# Design review: an antibody Fv against a Micromonosporaceae anti-sigma factor antagonist

Target anti-sigma factor antagonist: MAFDCTIERQDDRLVVVPEGDIDVASAAAMRQVLQQIMDRREYHHIDVDMRAVTFLDSSGLGMFVAAHRAATARGVALRLIEPGPVVRMVLEVTNLNEVLTGTTAQPS

Starting Fv: VH: EVQLVQSGAEVKKPGSSVKVSCKASGYTFSSRLYSWVRQAPGQGLEWMGEIIPVLGTTYYAQKFQGRVTITADESTSTAYMELSSLRSEDTAVYYCARPENVVDTTLTYWGQGTLVTVSS VL: NFMLTQPHSVSESPGKTVTISCTRSSGSIGAQFIQWYQQRPGSAPTTVIYRDDERPSGVPDRFSGSIDSSSNSASLTISGLKTEDEADYYCQSFDSSLYALVFGGGTKLTVL

The predicted pose of the binder on its target:
Amino acid sequence: MAFDCTIERQDDRLVVVPEGDIDVASAAAMRQVLQQIMDRREYHHIDVDMRAVTFLDSSGLGMFVAAHRAATARGVALRLIEPGPVVRMVLEVTNLNEVLTGTTAQPS
Amino acid sequence: EVQLVQSGAEVKKPGSSVKVSCKASGYTFSSRLYSWVRQAPGQGLEWMGEIIPVLGTTYYAQKFQGRVTITADESTSTAYMELSSLRSEDTAVYYCARPENVVDTTLTYWGQGTLVTVSS
Amino acid sequence: NFMLTQPHSVSESPGKTVTISCTRSSGSIGAQFIQWYQQRPGSAPTTVIYRDDERPSGVPDRFSGSIDSSSNSASLTISGLKTEDEADYYCQSFDSSLYALVFGGGTKLTVL
């Protein structure tokens, strides 16, 4: 079992802490957790703490984009925080770092 | 500034395919999202699908699944929509459109539209 | 999944106020943001309202958007109507379960 996920609650903010590899199977589970959190509409901020994530492929990255888009559509700020070196490199080579790690604001 | 320039109007026979192009002017083609929206004469806007070129991910509206293929060529900054097995009811203006960023659900930038006429 | 229903047409005189409704068939209208697009004849749509009630730069403040949870609908309100406002108007949302954009059927606004 390479994937686990914990949730920490702080008022209007949730911190979701995945651990291990994010591949096609664990990305589906992660997507479902994030969807359930957003369906409750109790939180305006969701931080996904990536420091314990050891592997991230395009399936996992696609899942985070889809989740972030669903959050944006609801006015929820979802962002990836504390990316380790592997995750940071994936975000930089795809040019998705600013969108996924920052706030919803982006220069037009 | 962002510009989306589409290929010219086409006249097609039933049963054939059409491939519409959408060339983006901008510095970040690959990490954006490109949607295709069509509008039959006198009708409303209808979302067909989208692509995120850097991830290679595509999503298609259920109605068009199996007939539509959306692709991108990063080297030419061009998105494509191909619709196969054309029928007369596929006569429409086809738009490409793009949100400000990949996670935005507002279509901010629109191409000029491409009229596809399907007639025998 | 859900549909967005708009009146087929509305009309009003110059200088008056018109409201165009957008009713969601299932689930809450407030579940996702509503966008509004204006489409003049022969042109591509342009955004006049996004995120329920925000105006892009260059859109006059006589355009406003609102949400009414009791009727499960969004509204586009145009005050001080001008003849140039004659256009088709579409509401749009996002269906996260289908990962799809959803457009309303459109409303033709006539300024008489």
């Amino acid at each position: 079992m390479a994937f686990d996920c914990t949730i920490e609650r702080q008022d209007d903010r949730l911190v979701v802490v995945p651990e291990g590899d994010i591949d096609v199977a664990s990305a589906a589970a992660m997507r479902q957790v994030l969807q359930q959190i957003m369906d409750r509409r109790e939180y305006h901020h969701i931080d996904v703490d990536m420091r314990a994530v050891t592997f991230l492929d395009s399936s996992g990255l696609g899942m985070f984009v889809a989740a972030h888009r669903a959050a944006t559509a609801r006015g929820v700020a979802l962002r990836l925080i504390e990316p380790g070196p592997v995750v940071r490199m994936v975000l930089e080579v795809t040019n998705l770092n600013e969108v996924l790690t920052g706030t919803t604001a982006q220069p037009s | 500034e962002v510009q989306l320039v589409q290929s010219g109007a086409e006249v097609k026979k039933p049963g054939s395919s059409v491939k519409v192009s959408c060339k983006a002017s901008g510095y970040t083609f690959s990490s954006r999202l490109y949607s295709w929206v069509r509008q039959a004469p006198g009708q409303g806007l209808e979302w067909m699908g989208e692509i995120i070129p850097v991830l290679g991910t595509t999503y298609y509206a259920q109605k068009f699944q199996g007939r539509v293929t959306i692709t991108a060529d990063e080297s030419t900054s061009t998105a494509y929509m191909e619709l196969s097995s054309l029928r007369s009811e596929d006569t429409a203006v086809y738009y490409c459109a793009r949100p400000e960023n990949v996670v935005d659900t507002t279509l901010t930038y629109w191409g000029q539209g491409t009229l596809v006429t399907v007639s025998s | 999944n859900f549909m967005l229903t708009q009146p087929h047409s509305v009309s009003e005189s110059p200088g008056k106020t018109v409201t165009i409704s957008c009713t969601r068939s299932s689930g809450s209208i407030g579940a996702q943001f509503i966008q509004w697009y204006q489409q003049r004849p022969g042109s591509a749509p342009t955004t006049v309202i996004y995120r329920d009630d925000e105006r892009p730069s260059g859109v006059p403040d006589r355009f406003s958007g609102s949400i009414d949870s009791s009727s499960n609908s969004a509204s586009l309100t145009i005050s001080g109507l001008k003849t140039e406002d004659e256009a088709d108007y579409y509401c749009q949302s996002f269906d996260s379960s289908l990962y799809a954009l959803v457009f309303g059927g459109g409303t033709k606004l006539t300024v008489l």

The site was a largely helical face of the target, centred on the stretch from Val65 to Arg74. In the starting design, heavy Glu50 formed a salt bridge with target Arg69, and CDR-H3 and CDR-L3 gathered around the same arginine. CDR-L1 covered the end of that helix near Ala73, while CDR-H2 reached a patch formed by Leu61, Thr94 and Leu96.

All structures and binding effects described here were computed, and none was measured. Each variant was built on the baseline, meaning the best design up to that point. Antibody residues are marked heavy or light and numbered sequentially along each chain; unmarked residues belong to the target.

## The central helix and its flanks

Heavy Thr105Val was predicted to boost binding. The threonine in CDR-H3 had rested against Arg69, and valine kept that contact while also reaching Ala73. Exchanging a hydroxyl for a methyl probably suited the nonpolar surface of the alanine and the arginine's stem. Elsewhere, heavy Leu55 picked up Ser58, and light Phe33 eased away from Thr72 and Arg74. This variant became the baseline.

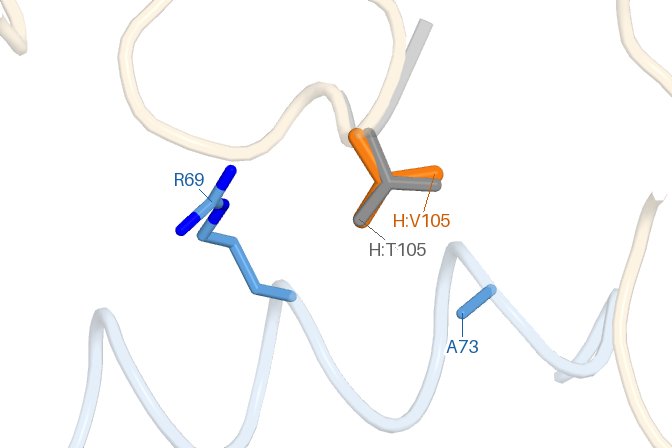
Heavy Thr105Val beside Arg69 and Ala73, with the old side chain in gray, the new one in orange and target residues in blue. Only one of the repeated predictions is pictured each time, with dashes for its possible hydrogen bonds; the text goes by what most predictions agree on, which may be fewer bonds.

Heavy Leu55Ile with light Gln32Arg/Leu101Gln was expected to reduce affinity sharply. In the baseline, heavy Leu55 lay against Ser58, Leu61 and Leu96, light Gln32 met Ala73, and light Leu101 grazed Arg69. The variant could not be placed reliably on the target. An added arginine near Arg74 may have been repelled, but the substitutions were not tested separately.

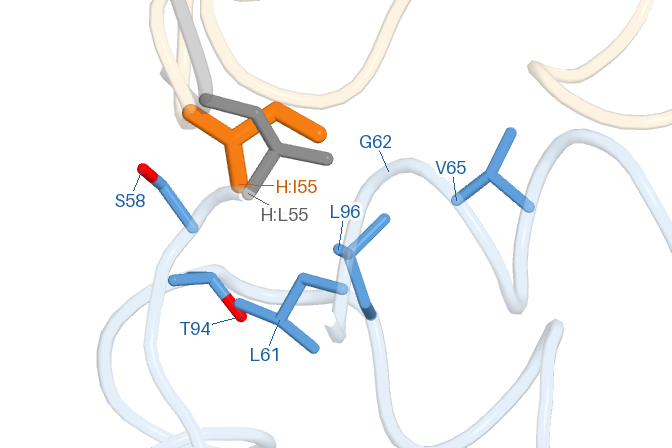
Heavy Leu55Ile among target residues including Ser58, Leu61 and Leu96.

Light Phe33Trp/Ser96Gln/Tyr99Trp was predicted to be severely damaging. The original residues had all made hydrogen bonds: light Phe33 through its backbone to that of Ala73, light Ser96 to Arg74, and light Tyr99 to Arg69. No dependable binding geometry emerged, so crowding by the larger side chains was only a plausible explanation.

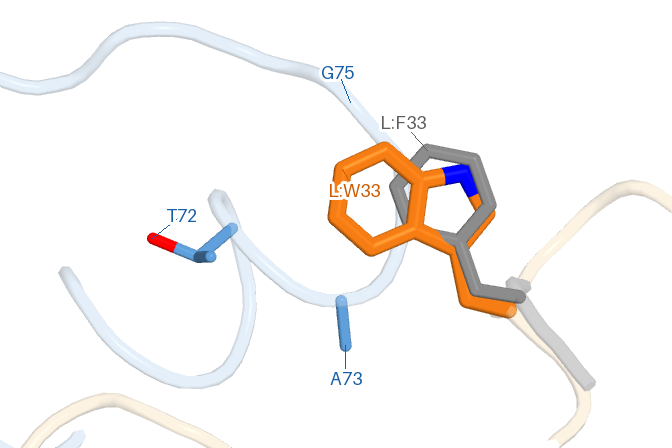
Light Phe33Trp with Thr72, Ala73 and Gly75.

With heavy Val103Trp/Val105Trp, the Fv was predicted to bind far more weakly. Heavy Val103 had nestled against His68, Arg69 and Val99, and heavy Val105 against Arg69 and Ala73. The modelled complex was too uncertain to read, although a pair of indole rings seemed likely to overfill the space between CDR-H3 and the helix.

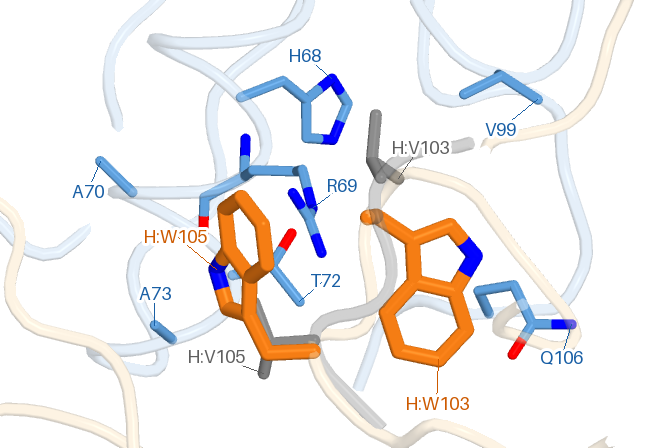
Heavy Val103Trp/Val105Trp laid onto the baseline pose, near His68, Arg69, Ala73 and Val99.

## The edges of the site, at Asn95 and Arg74

Heavy Ser31Asn/Leu55Ile left predicted binding essentially unchanged. The asparagine kept serine's contact with Asn95 and added a hydrogen bond to its backbone, whereas the isoleucine held Leu61 but lost Ser58 and Leu96. The gain and loss may have cancelled, and the baseline was retained. The result also suggested that heavy Leu55Ile alone had not caused the earlier steep decline.

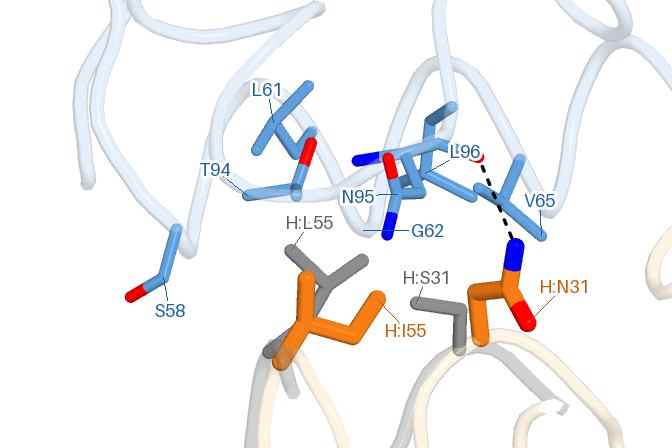
Heavy Ser31Asn/Leu55Ile with target residues including Ser58, Leu61, Asn95 and Leu96.

Light Ala31Trp/Gln32Asp was expected to enhance affinity. The alanine had only brushed the target, but tryptophan reached far enough to lie against Arg41. Aspartate exchanged glutamine's Ala73 contact for a salt bridge with Arg74, and light Ser96 gained a hydrogen bond to Gln35. An aromatic face and a carboxylate are both good partners for arginine, so either substitution could have helped. Both were carried forward.

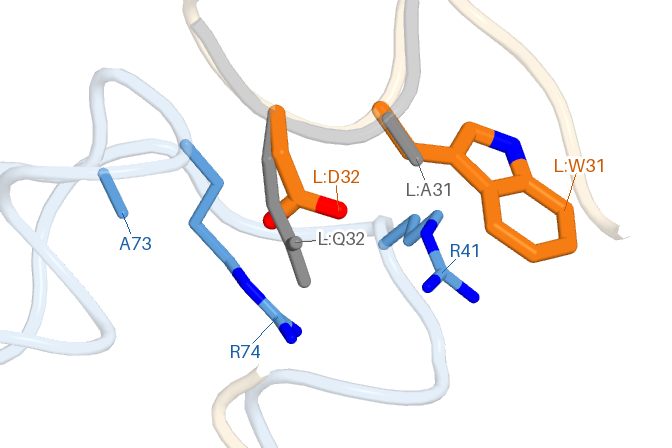
Light Ala31Trp/Gln32Asp with Arg41, Ala73 and Arg74.

Predicted binding was greatly reduced by heavy Tyr59Asn with light Phe33Ser/Ser96Met. The heavy substitution removed a marginal contact with Gly62 and Ala66. Light Ser33 preserved the backbone hydrogen bond to Ala73 but lost the packing against Ala73 and Gly75. Light Met96 touched Gln35, Met38, Ala70 and Arg74 without serine's hydrogen bonds, and light Tyr99 shifted from Arg69 to Arg31. Any of these changes could have contributed.

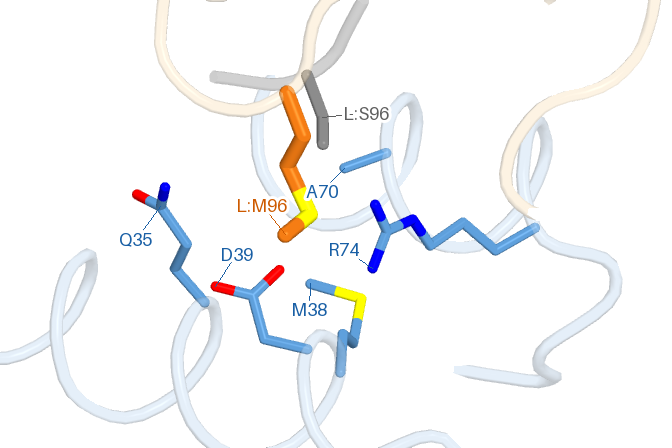
Light Ser96Met among Gln35, Met38, Asp39, Ala70 and Arg74.

## The C-terminal tail and the surface facing CDR-L3

Heavy Val102Thr with light Phe33Tyr/Tyr99Asn was predicted to be advantageous. Heavy Val102 had leaned on Val65, whereas threonine made backbone and side-chain hydrogen bonds to Gln106 in the target's tail. Light Tyr33 reproduced the phenylalanine's contacts. Light Asn99 scarcely reached Ala66 and Arg69, and both this position and heavy Asp104 lost hydrogen bonds to Arg69. The new hold on the tail may have outweighed those losses, though no substitution was isolated. All three entered the baseline.

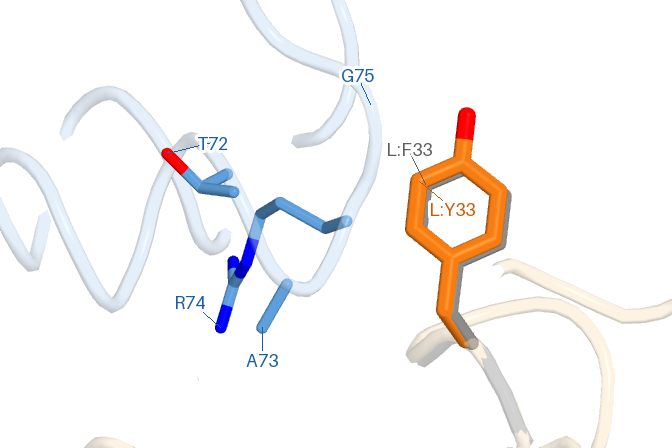
Light Phe33Tyr beside Thr72, Ala73, Arg74 and Gly75.

Light Ser96Thr was predicted to be tolerated, with no clear gain. Like serine, threonine hydrogen-bonded to Gln35 and Arg74, made a backbone hydrogen bond to Arg31 and touched Ala70. A small side chain bearing a hydroxyl apparently sufficed, and serine stayed in the baseline.

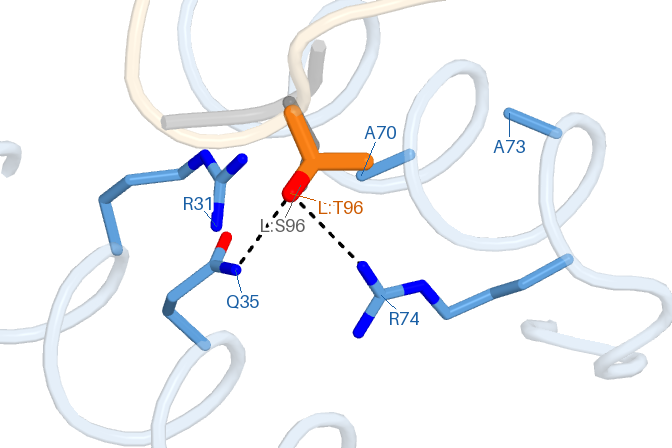
Light Ser96Thr with Arg31, Gln35, Ala70, Ala73 and Arg74.

Light Ser96Glu was predicted to diminish binding markedly. Glutamate formed salt bridges with Arg31 and Arg74 and still bonded to Gln35, but it came close to the like-charged Asp39. The backbone hydrogen bond to Arg31 disappeared, as did the contact between heavy Val105 and Arg69. Accommodating a longer, charged side chain seemed to cost more than the salt bridges returned.

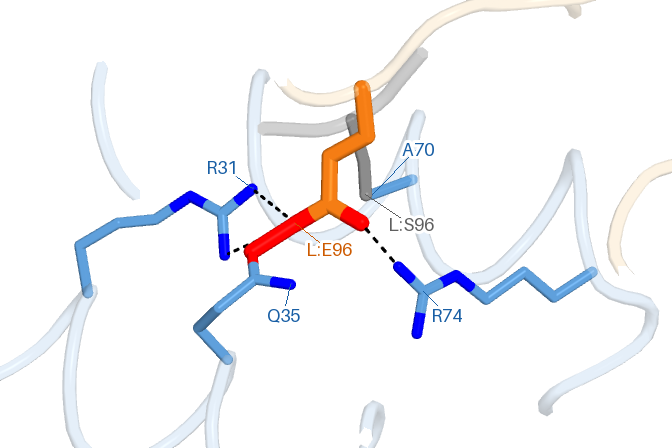
Light Ser96Glu with Arg31, Gln35, Ala70 and Arg74.

## The Leu61 patch and the length of the central helix

Heavy Ser31Gln/Val54Tyr/Leu55Thr was expected to reduce affinity substantially. Glutamine stayed against Asn95 but lacked the hydrogen bonds that serine by then made to Asn95 and Gln106. Tyrosine added Leu96 to valine's Thr94 contact, while threonine retained only Leu61 from leucine's partners. Lost hydrogen bonds and poorer coverage of the hydrophobic patch were both credible causes.

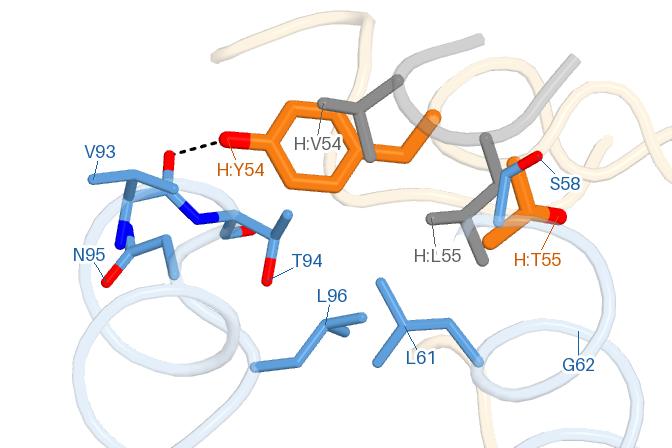
Heavy Val54Tyr/Leu55Thr near Ser58, Leu61, Thr94 and Leu96.

The variant combining heavy Thr28Tyr/Asn101Thr with light Phe94Glu was predicted to bind much more weakly. Heavy Tyr28 reached Asn95, which threonine had only skimmed, but heavy Thr101 lost asparagine's contacts with Val99 and Gln106. Light Phe94 had spanned Arg69, Ala70 and Ala73; glutamate kept only Ala73 and formed no salt bridge with Arg69. The grip on both helix and tail probably suffered.

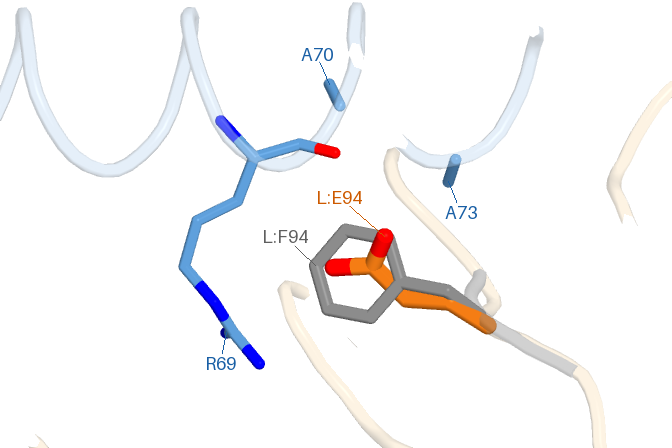
Light Phe94Glu beside Arg69, Ala70 and Ala73.

Heavy Val105Trp with light Trp31Gly/Tyr33Thr was predicted to be highly damaging. It removed the aromatic groups that had met Arg41, Ala73 and Gly75, and put a bulky ring where valine had fitted against Arg69 and Ala73. No trustworthy arrangement of the complex was found, leaving it unclear whether crowding or lost contact mattered more.

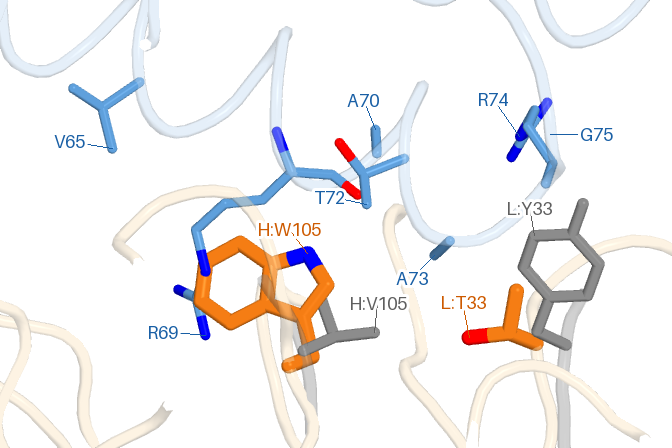
Heavy Val105Trp and light Tyr33Thr laid onto the baseline pose, near Arg69, Ala73 and Gly75.

For heavy Tyr27Phe/Leu55Tyr, predicted binding was strongly reduced. Heavy position 27 lost only a faint contact with Ser108. Heavy Tyr55 kept Leu61 and Leu96 and traded Ser58 for Gly62 and Val65, while heavy Val105 lost Arg69. The larger ring may have shifted the heavy chain, but the contacts did not clearly explain so large a decline.

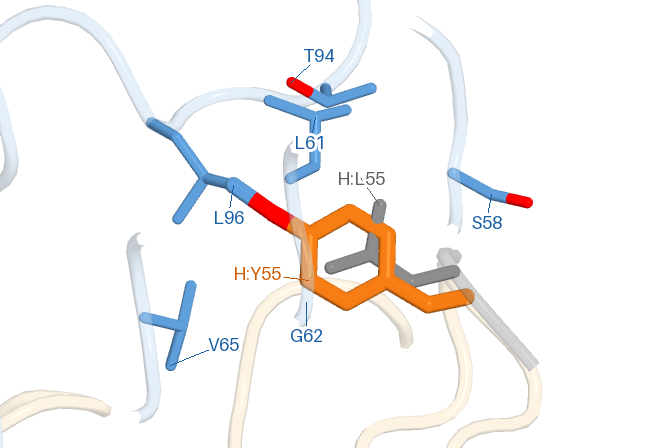
Heavy Leu55Tyr among Ser58, Leu61, Gly62, Val65, Thr94 and Leu96.

Light Ser96Phe was predicted to diminish binding greatly. The ring touched Arg31, Gln35, Met38, Ala66, Ala67 and Ala70, and the backbone hydrogen bond to Arg31 survived, but the bonds to Gln35 and Arg74 were gone. Broader contact apparently could not replace a small, well-placed hydroxyl.

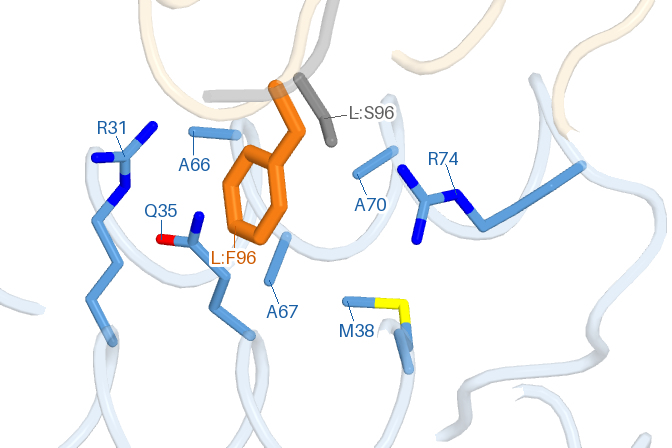
Light Ser96Phe with target residues including Arg31, Gln35, Met38, Ala70 and Arg74.

## The whole interface

The best design carried heavy Val102Thr/Thr105Val and light Ala31Trp/Gln32Asp/Phe33Tyr/Tyr99Asn, and was predicted to bind far more tightly than the starting Fv.

Final Fv: VH: EVQLVQSGAEVKKPGSSVKVSCKASGYTFSSRLYSWVRQAPGQGLEWMGEIIPVLGTTYYAQKFQGRVTITADESTSTAYMELSSLRSEDTAVYYCARPENTVDVTLTYWGQGTLVTVSS VL: NFMLTQPHSVSESPGKTVTISCTRSSGSIGWDYIQWYQQRPGSAPTTVIYRDDERPSGVPDRFSGSIDSSSNSASLTISGLKTEDEADYYCQSFDSSLNALVFGGGTKLTVL

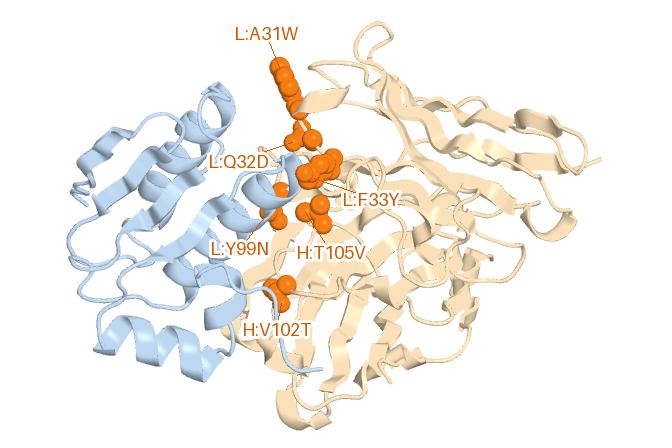
The final complex, with the target in pale blue, the Fv in pale orange and the side chains that differ from the start as orange spheres.

On the central helix, the predictions favored compact nonpolar residues, valine at heavy 103 and 105, together with aromatic rings at light 33 and 94. The salt bridge from heavy Glu50 to Arg69 persisted, although it was never tested. Leucine at heavy 55 remained the preferred cover for Leu61 and Leu96, with isoleucine tolerated in one combination.

Around the edges, they favored tryptophan at light 31 against Arg41, aspartate at light 32 against Arg74, and short polar residues at heavy 31, 101 and 102 facing Asn95 and Gln106. These preferences came from combined substitutions. Single substitutions gave firmer evidence for valine over threonine at heavy 105, and for serine or threonine at light 96, between Gln35 and Arg74.

The predictions disfavored long or bulky side chains at light 96, even when they added salt bridges or contact area. They also disfavored combinations that put tryptophan at heavy 103 or 105, placed threonine or tyrosine at heavy 55, or removed the rings beside Ala73.